# Shaping a nanobody against Bartonella 6-phosphofructokinase 2

Target, 6-phosphofructokinase 2 from Bartonella (possibly one domain of it): MEKVLTVTFNPTVDAASEAEVVRPTHKIRTFDESFHPGGGGINVARVVHRLGGDVKALYASGGIMGNVLNHLLEDRGIQCIKIAISGNTRVNNVIHERASGMEYRFIAEGPIMKETEWKAVIDATKNSNGTGLL

Starting nanobody: EVQLVESGGGLVQAGGSLRLSCAASGSISRIKVMGWYRQAPGKQRVVVASIDDSNFPMYSNSVKGRFTISRDNAKNTVYLQMNSLKPEDTAVYYCWLEDSIYDGYWGQGTQVTVSS

A model of the two together, with the target as the first chain:
């Protein structure tokens, strides 16, 4: 059986919610808030897992939000290879505006990774012996 | 309610080409990721290619260089151009998508058969 390994250097906790109207300089009330593990490779891993495929997600995470990301993936039953970093995992916010049907996306830059940290991600990728790397 | 309809499958000789299309219809939130997976008889599903909302493609190693994924956001449609087809590409090809509220959808599939 072919296993897929996905690699995500800069994952995210995606915070999604809705608002009736988004107005600058005003307090904006949101509802139906939800949190999802995100990032390019993690998005693929999430979908492959939902489809019943055999996948592992390799990613770098750190800090309190890194712990949130880890729990979001574990709660979904996705197999993970976690690489600890000193920086805090980023949060991205998406607000769906009901009045217009449009959305606002606030995309964080994410933590700066030390050379030792991104090398650890590369080394873990090599050591996993995975096939079908995305 | 979202519906995905695949088209473009068929029978082709090894070395040939096919172009798959998948159109999403219904009440769709913004599409975050679209892609293709395939399943051969008695085999597990495998991801073939995906394309995100920044138009950046990802390919499995078995198809990289031979297949090209693209999307038309105005039509909520994803395409898979399959070149240099091999018998091991024979499978039912399914389109899938995930929207901006993390709901997932997939179609009924289209058969691709590559004869040697």
């Amino acid at each position: 059986m072919e296993k897929v390994l996905t690699v995500t250097f800069n994952p995210t906790v995606d915070a999604a919610s809705e608002a009736e109207v988004v107005r600058p300089t005003h307090k904006i009330r949101t509802f139906d808030e939800s949190f999802h593990p995100g990032g390019g490779g993690i998005n693929v891993a999430r979908v492959v897992h939902r489809l019943g495929g055999d996948v592992k997600a390799l990613y770098a995470s750190g800090g309190i939000m890194g712990n949130v990301l880890n729990h979001l993936l574990e709660d979904r039953g996705i197999q993970c290879i976690k690489i600890a970093i000193s920086g805090n995992t980023r949060v991205n916010n998406v607000i769906h505006e009901r009045a217009s049907g449009m959305e606002y996306r606030f995309i964080a830059e994410g933590p700066i990774m030390k050379e030792t940290e991104w090398k650890a991600v590369i080394d873990a990728t090599k050591n996993s012996n995975g096939t079908g790397l995305l | 309610e979202v519906q995905l309809v695949e088209s473009g499958g068929g029978l082709v000789q090894a070395g040939g080409s096919l172009r798959l299309s998948c159109a999403a219809s219904g009440s769709i939130s913004r599409i975050k990721v679209m892609g293709w997976y395939r399943q051969a008889p008695g085999k597990q599903r495998v991801v073939v290619a995906s394309i995100d909302d920044s138009n950046f493609p990802m390919y499995s190693n078995s198809v990289k260089g031979r297949f090209t994924i693209s999307r038309d956001n105005a039509k909520n449609t994803v395409y898979l151009q399959m070149n240099s087809l091999k018998p091991e590409d024979t499978a039912v090809y399914y389109c899938w998508l995930e929207d901006s509220i993390y709901d997932g959808y997939w179609g009924q599939g289209t058969q691709v058969t590559v004869s040697s």

The site centers on a helical stretch of the target carrying N43, R46, V47, R50 and L51. Around it lie strands bearing D14, H36, V94, H96, E103 and R105, and a loop running from T131 to L134.

All structures here are predictions, and the outcomes are calculated from them rather than measured. Numbering is sequential along each chain, without an antibody scheme. Every change is made in the binder and compared with the running best, initially the starting nanobody.

## CDR3 and CDR2 around the helix

Round 1. What does Y102R do to a tyrosine site that hydrogen-bonds to target D14 and packs against D14, H36 and R46?

Result: It is predicted to be severely damaging. No reliable binding arrangement emerges, so contacts cannot explain the loss.

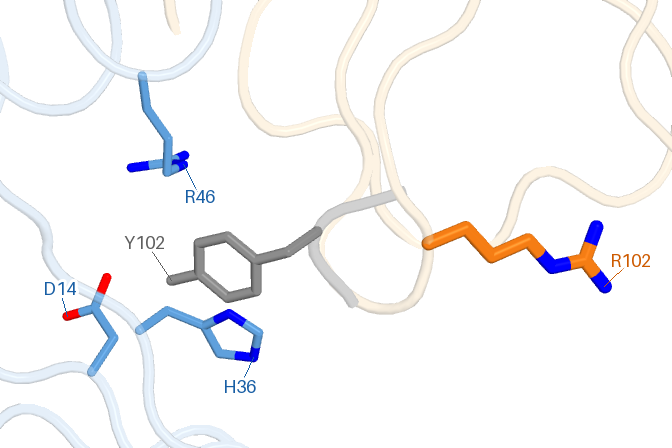
Y102R is overlaid on the earlier pose near target D14, H36 and R46, with the old side chain gray, the new one orange and target residues blue. Throughout, dashed lines are the polar contacts of just the one model drawn; the description keeps to bonds found in a majority of the models.

Round 2. Binder M58 rests against target V44 and L134. How does M58R fare?

Result: Predicted affinity is far lower. Again the model cannot place the binder with confidence, leaving the cause open.

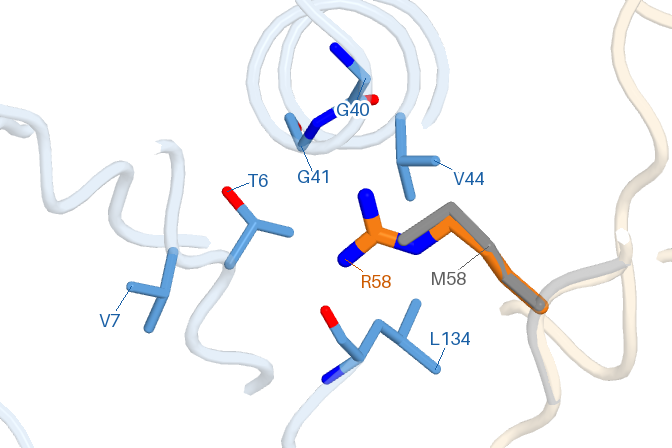
M58R is overlaid on the earlier pose beside target G40, G41, V44 and L134.

Round 3. Binder G104 only grazes target R50. What follows from G104M?

Result: The change is computed to be favorable and joins the running best. Methionine packs against target V47, R50 and L51, probably covering greasy helix surface that glycine leaves bare. Binder Y102 stops packing against target D14 but keeps its hydrogen bond.

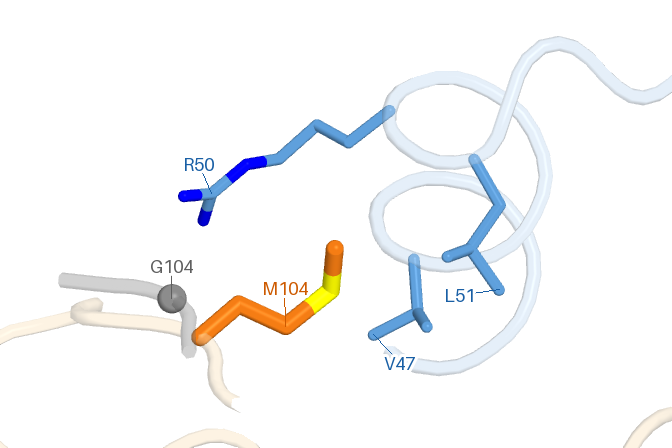
G104M is shown with target V47, R50 and L51.

Round 4. What about Y59H, where the tyrosine brushes target L133 and L134?

Result: It is predicted to be tolerated, with no clear gain, and is not kept. Histidine only skims target G132, L133 and L134, suggesting a peripheral position.

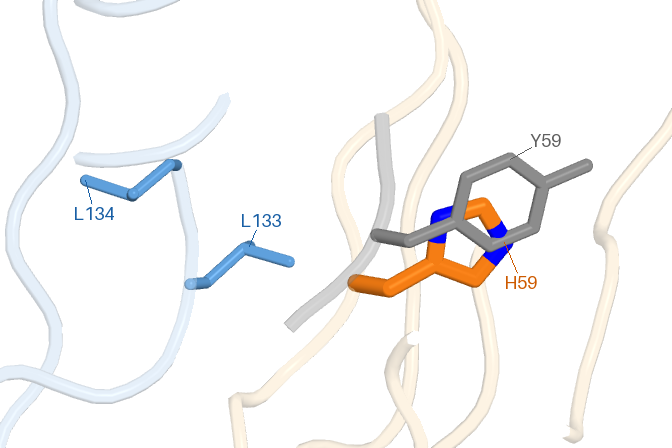
Y59H is shown beside target L133 and L134.

Round 5. In the running best, binder K32 lightly touches target D14, N43 and R46, while M58 packs against target G41 and L134. How does K32L/M58K compare?

Result: The pair is inferior by the score. Leucine barely reaches target R46, and lysine lies against G40 without packing on L134. Losing that nonpolar contact may matter, though neither change is tested alone.

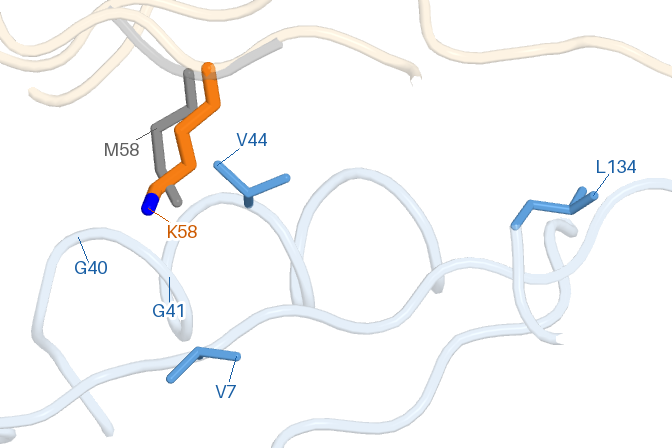
M58K is shown among target G40, G41, V44 and L134.

## CDR1 and CDR3 at the strands

Round 6. Binder R30 forms a salt bridge with target E103 and packs against the like-charged R105. Binder Y102 hydrogen-bonds to target D14 and rests on H36 and R46. What does R30H/Y102R bring?

Result: It is expected to reduce affinity. Histidine packs against target E103 without the salt bridge. The new arginine pairs with target D14 and hydrogen-bonds to H36, but sits near positive R46. The cost cannot be assigned to either change.

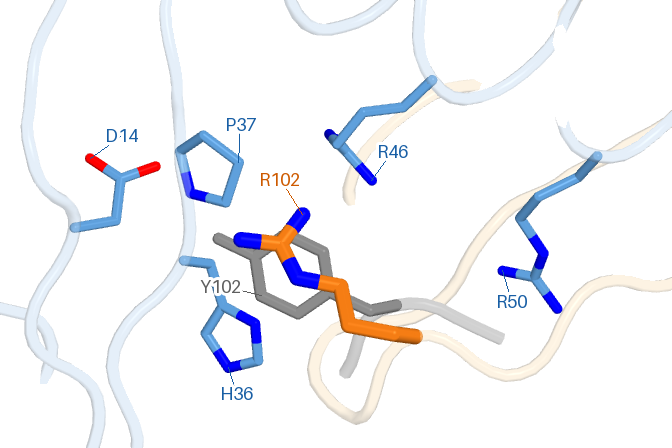
Y102R is shown with target D14, H36, P37, R46 and R50.

Round 7. Binder S100 now scarcely touches target E103. What is the effect of S100I?

Result: Predicted affinity is lower. Isoleucine packs against target V94, E103 and R105, while binder R30 loses its packing on R105. A branched, nonpolar group may crowd this charged patch.

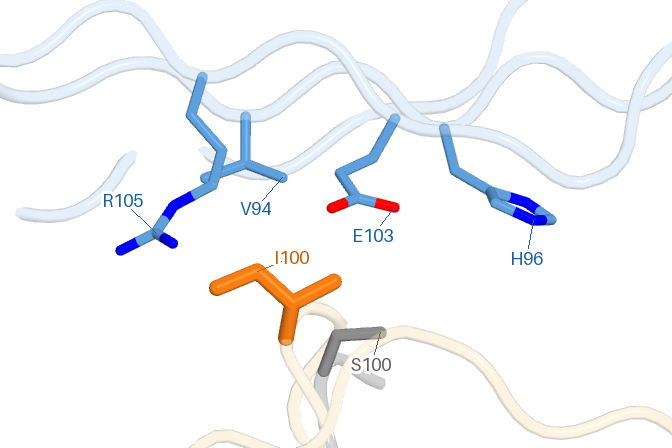
S100I is shown with target V94, H96, E103 and R105.

Round 8. How does R30K/S100V/Y102I fare, given binder R30's salt bridge to target E103, S100's light touch there, and Y102's contacts with target D14, H36 and R46?

Result: The combination is computed to be strongly unfavorable. Lysine makes a backbone hydrogen bond with target E103 but no salt bridge, valine presses against E103 and R105, and isoleucine retains only H36. Binder E98 also stops packing on target V47. The loss of several polar side-chain partnerships at once plausibly explains the drop.

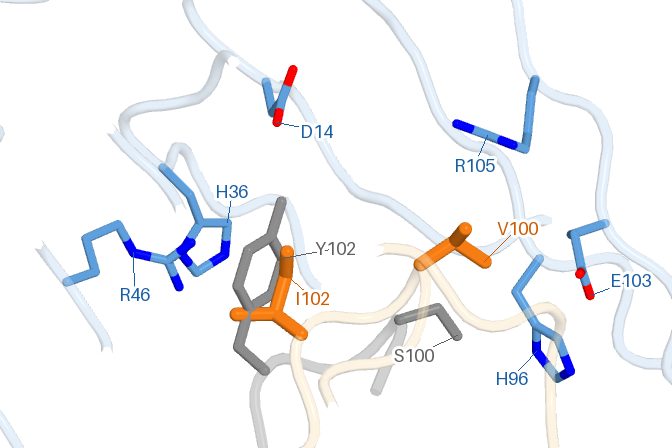
Y102I and S100V are shown with target D14, H36, R46, E103 and R105.

Round 9. Binder I101 has no lasting target contact, and M104 covers target V47, R50 and L51. What happens with I101R/M104G?

Result: Predicted affinity is about level, and the running best stays. Arginine forms a salt bridge with target E18 and packs against H96, which also gains a backbone hydrogen bond with binder S100. These gains may offset the helix packing that glycine gives up.

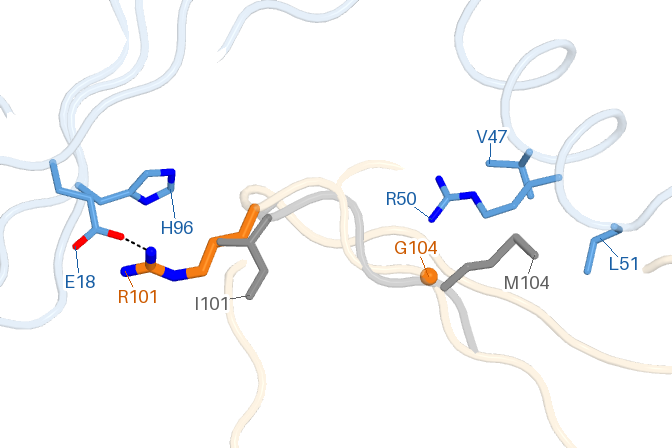
M104G and I101R are shown with target E18, V47, R50, L51 and H96.

## CDR2 and the loop around L134

Round 10. With binder M58 against target G41 and L134, and I101 lacking a steady partner, what does M58R/I101L do?

Result: It is predicted to be advantageous, and both changes carry forward. Arginine packs against target G40 and L134, leucine reaches H96, and binder N61 gains packing on target G132. M58R fared very badly in round 2, so its effect seems to depend on context, which now includes binder M104 and L101.

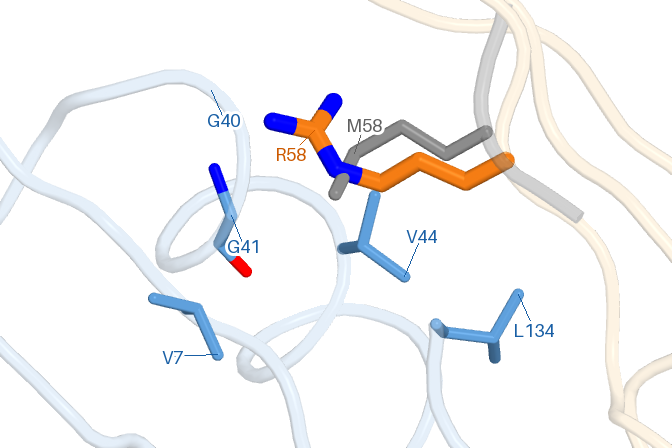
M58R is shown among target G40, G41, V44 and L134.

Round 11. Binder R58 touches both target G40 and L134. How does R58Q compare?

Result: This change is expected to reduce affinity. Glutamine keeps target L134 but misses G40, and binder N61 loses a hydrogen bond to the backbone of target T131. In this background, arginine's reach probably helps seat the binder.

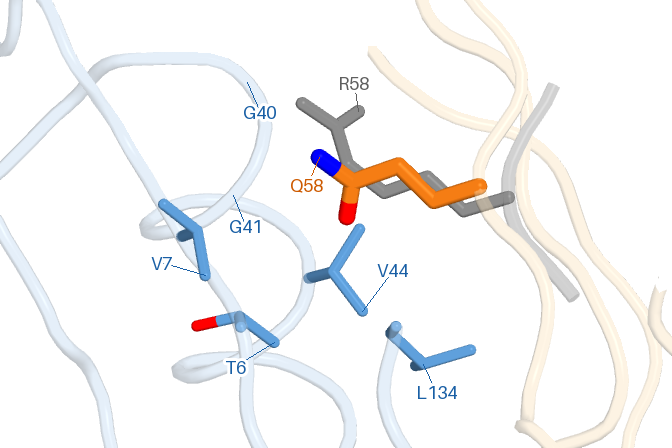
R58Q is shown near target G40, V44 and L134.

Round 12. What comes of R30G/R58V/Y102F, which replaces the binder's partners for target E103, for G40 and L134, and for D14?

Result: The variant is inferior by the score. The binder shifts, valine moves onto target T6 and V44, and binder N61 loses target T131 and G132. Glycine hardly touches target E103, while phenylalanine keeps H36 and R46 but lacks a hydroxyl for D14. Any of these losses could contribute.

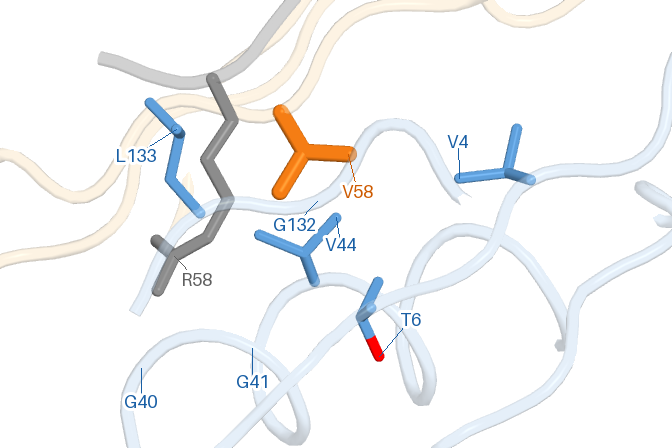
R58V is shown near target T6, G40, G41 and V44.

## The D14 patch and the interface rim

Round 13. Binder R30 pairs with target E103 beside R105, K32 grazes D14, N43 and R46, and Y102 hydrogen-bonds to D14. What does R30S/K32I/Y102R do?

Result: It is expected to enhance affinity and becomes the running best. Serine hydrogen-bonds to target E103, and isoleucine brushes N43 and R105. Arginine forms a salt bridge with target D14, packs against H36, and hydrogen-bonds to N43 and the P37 backbone, though R46 remains close.

Unlike rounds 1 and 6, this round also removes binder K32. Shedding positive charge at positions 30 and 32 may let R102 settle beside an arginine-rich surface, but no variant isolates that effect.

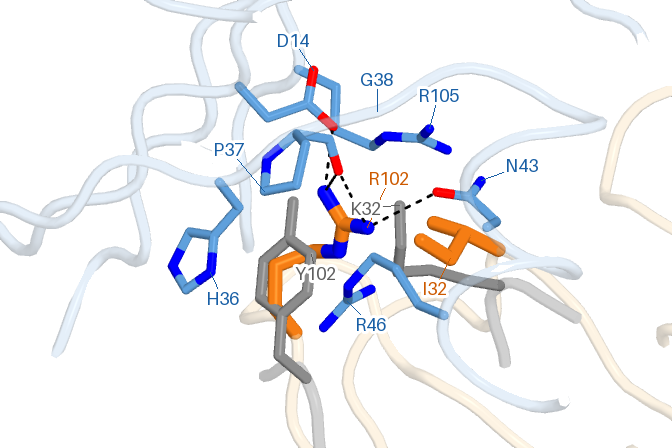
Y102R and K32I are shown with target D14, H36, P37, N43, R46 and R105.

Round 14. Neither binder N55 nor P57 holds a steady target contact. Does N55G/P57E matter?

Result: The pair is predicted to be neutral and is not adopted. Neither replacement engages the target, which likely explains the indifference.

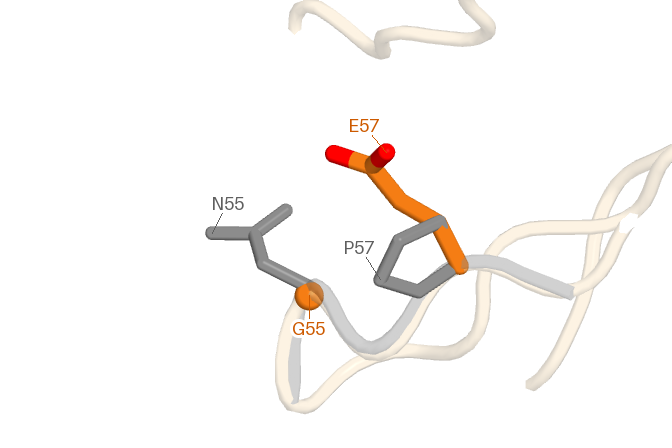
P57E and N55G are shown with no target residue close enough to draw.

Round 15. And P57E alone, at that same noncontacting proline?

Result: Predicted affinity is essentially unchanged, so proline stays. Glutamate again finds no partner on the target.

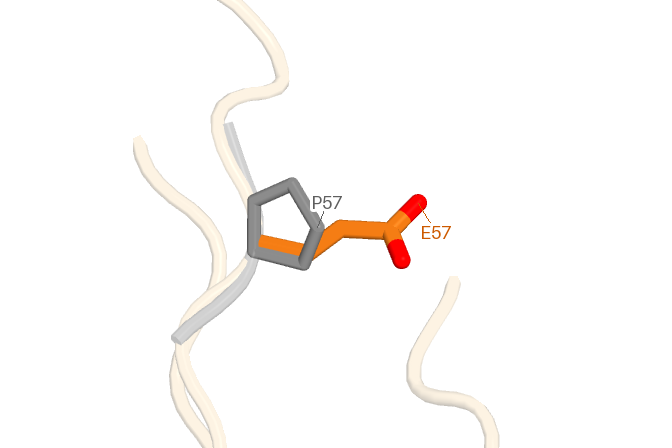
P57E is shown with no target residue within drawing range.

Round 16. Binder S30 hydrogen-bonds to target E103, Y59 skims L133, and R102 links D14, H36, P37 and N43. How does S30Y/Y59W/R102Q fare?

Result: It is computed to be unfavorable. Tyrosine trades the hydrogen bond for packing on target E103 and R105, and tryptophan remains peripheral. Glutamine hydrogen-bonds to target H36, R46 and the P37 backbone but loses D14 and N43. The missing bonds to the target's acidic residues are a plausible cause.

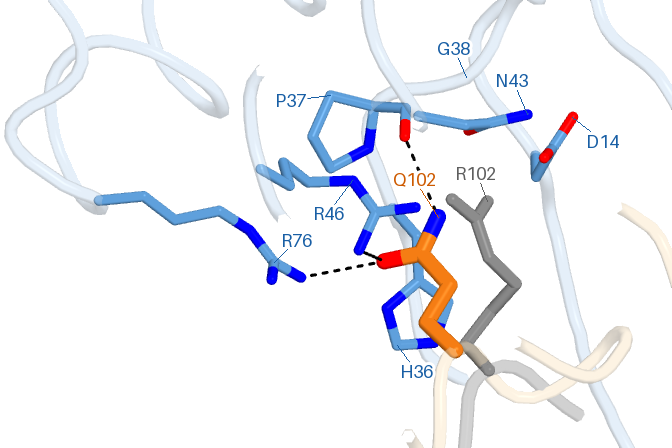
R102Q is shown with target D14, H36, P37, N43 and R46.

## What the target wants

The best design overall comes from round 13 and carries R30S/K32I/M58R/I101L/Y102R/G104M. Its interface is modeled with confidence, and it is far superior to the start by the score.

Its sequence: EVQLVESGGGLVQAGGSLRLSCAASGSISSIIVMGWYRQAPGKQRVVVASIDDSNFPRYSNSVKGRFTISRDNAKNTVYLQMNSLKPEDTAVYYCWLEDSLRDMYWGQGTQVTVSS

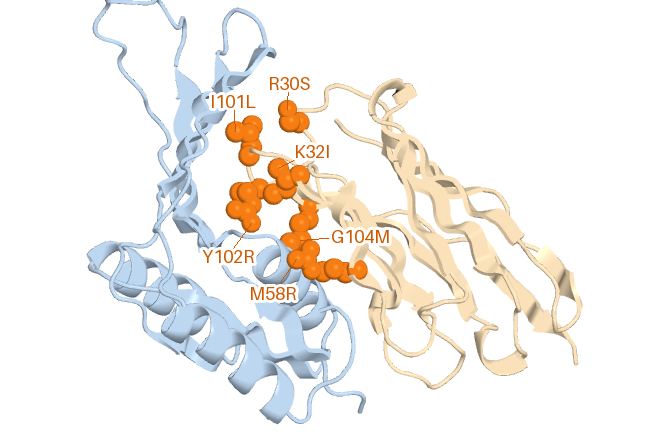
The complete complex shows the target in pale blue, the binder in pale orange, and side chains differing from the start as orange spheres.

The predictions favor nonpolar cover over target V47 and L51, supplied by binder Y37, W96, M104 and W106. Of these, only position 104 is varied, and methionine beats glycine when changed alone. Binder D53 and E98, also unvaried, offer acidic partners to target R105 and R46.

At the strands, the favored design has small hydrogen-bonding side chains at binder positions 30 and 100 for target E103, and a side chain at 101 that reaches target H96. Binder position 102 appears to need a hydrogen-bond donor for target D14, while position 58 suits a long side chain reaching target L134 and G40 or G41. Arginine is favored at these two positions only in combination with other changes; alone in the starting nanobody, each is predicted to be very damaging.

The predictions argue against branched nonpolar residues at binder position 100, shortening R58, and combinations that abandon target D14. They show little to gain from the substitutions tried at binder positions 55, 57 and 59.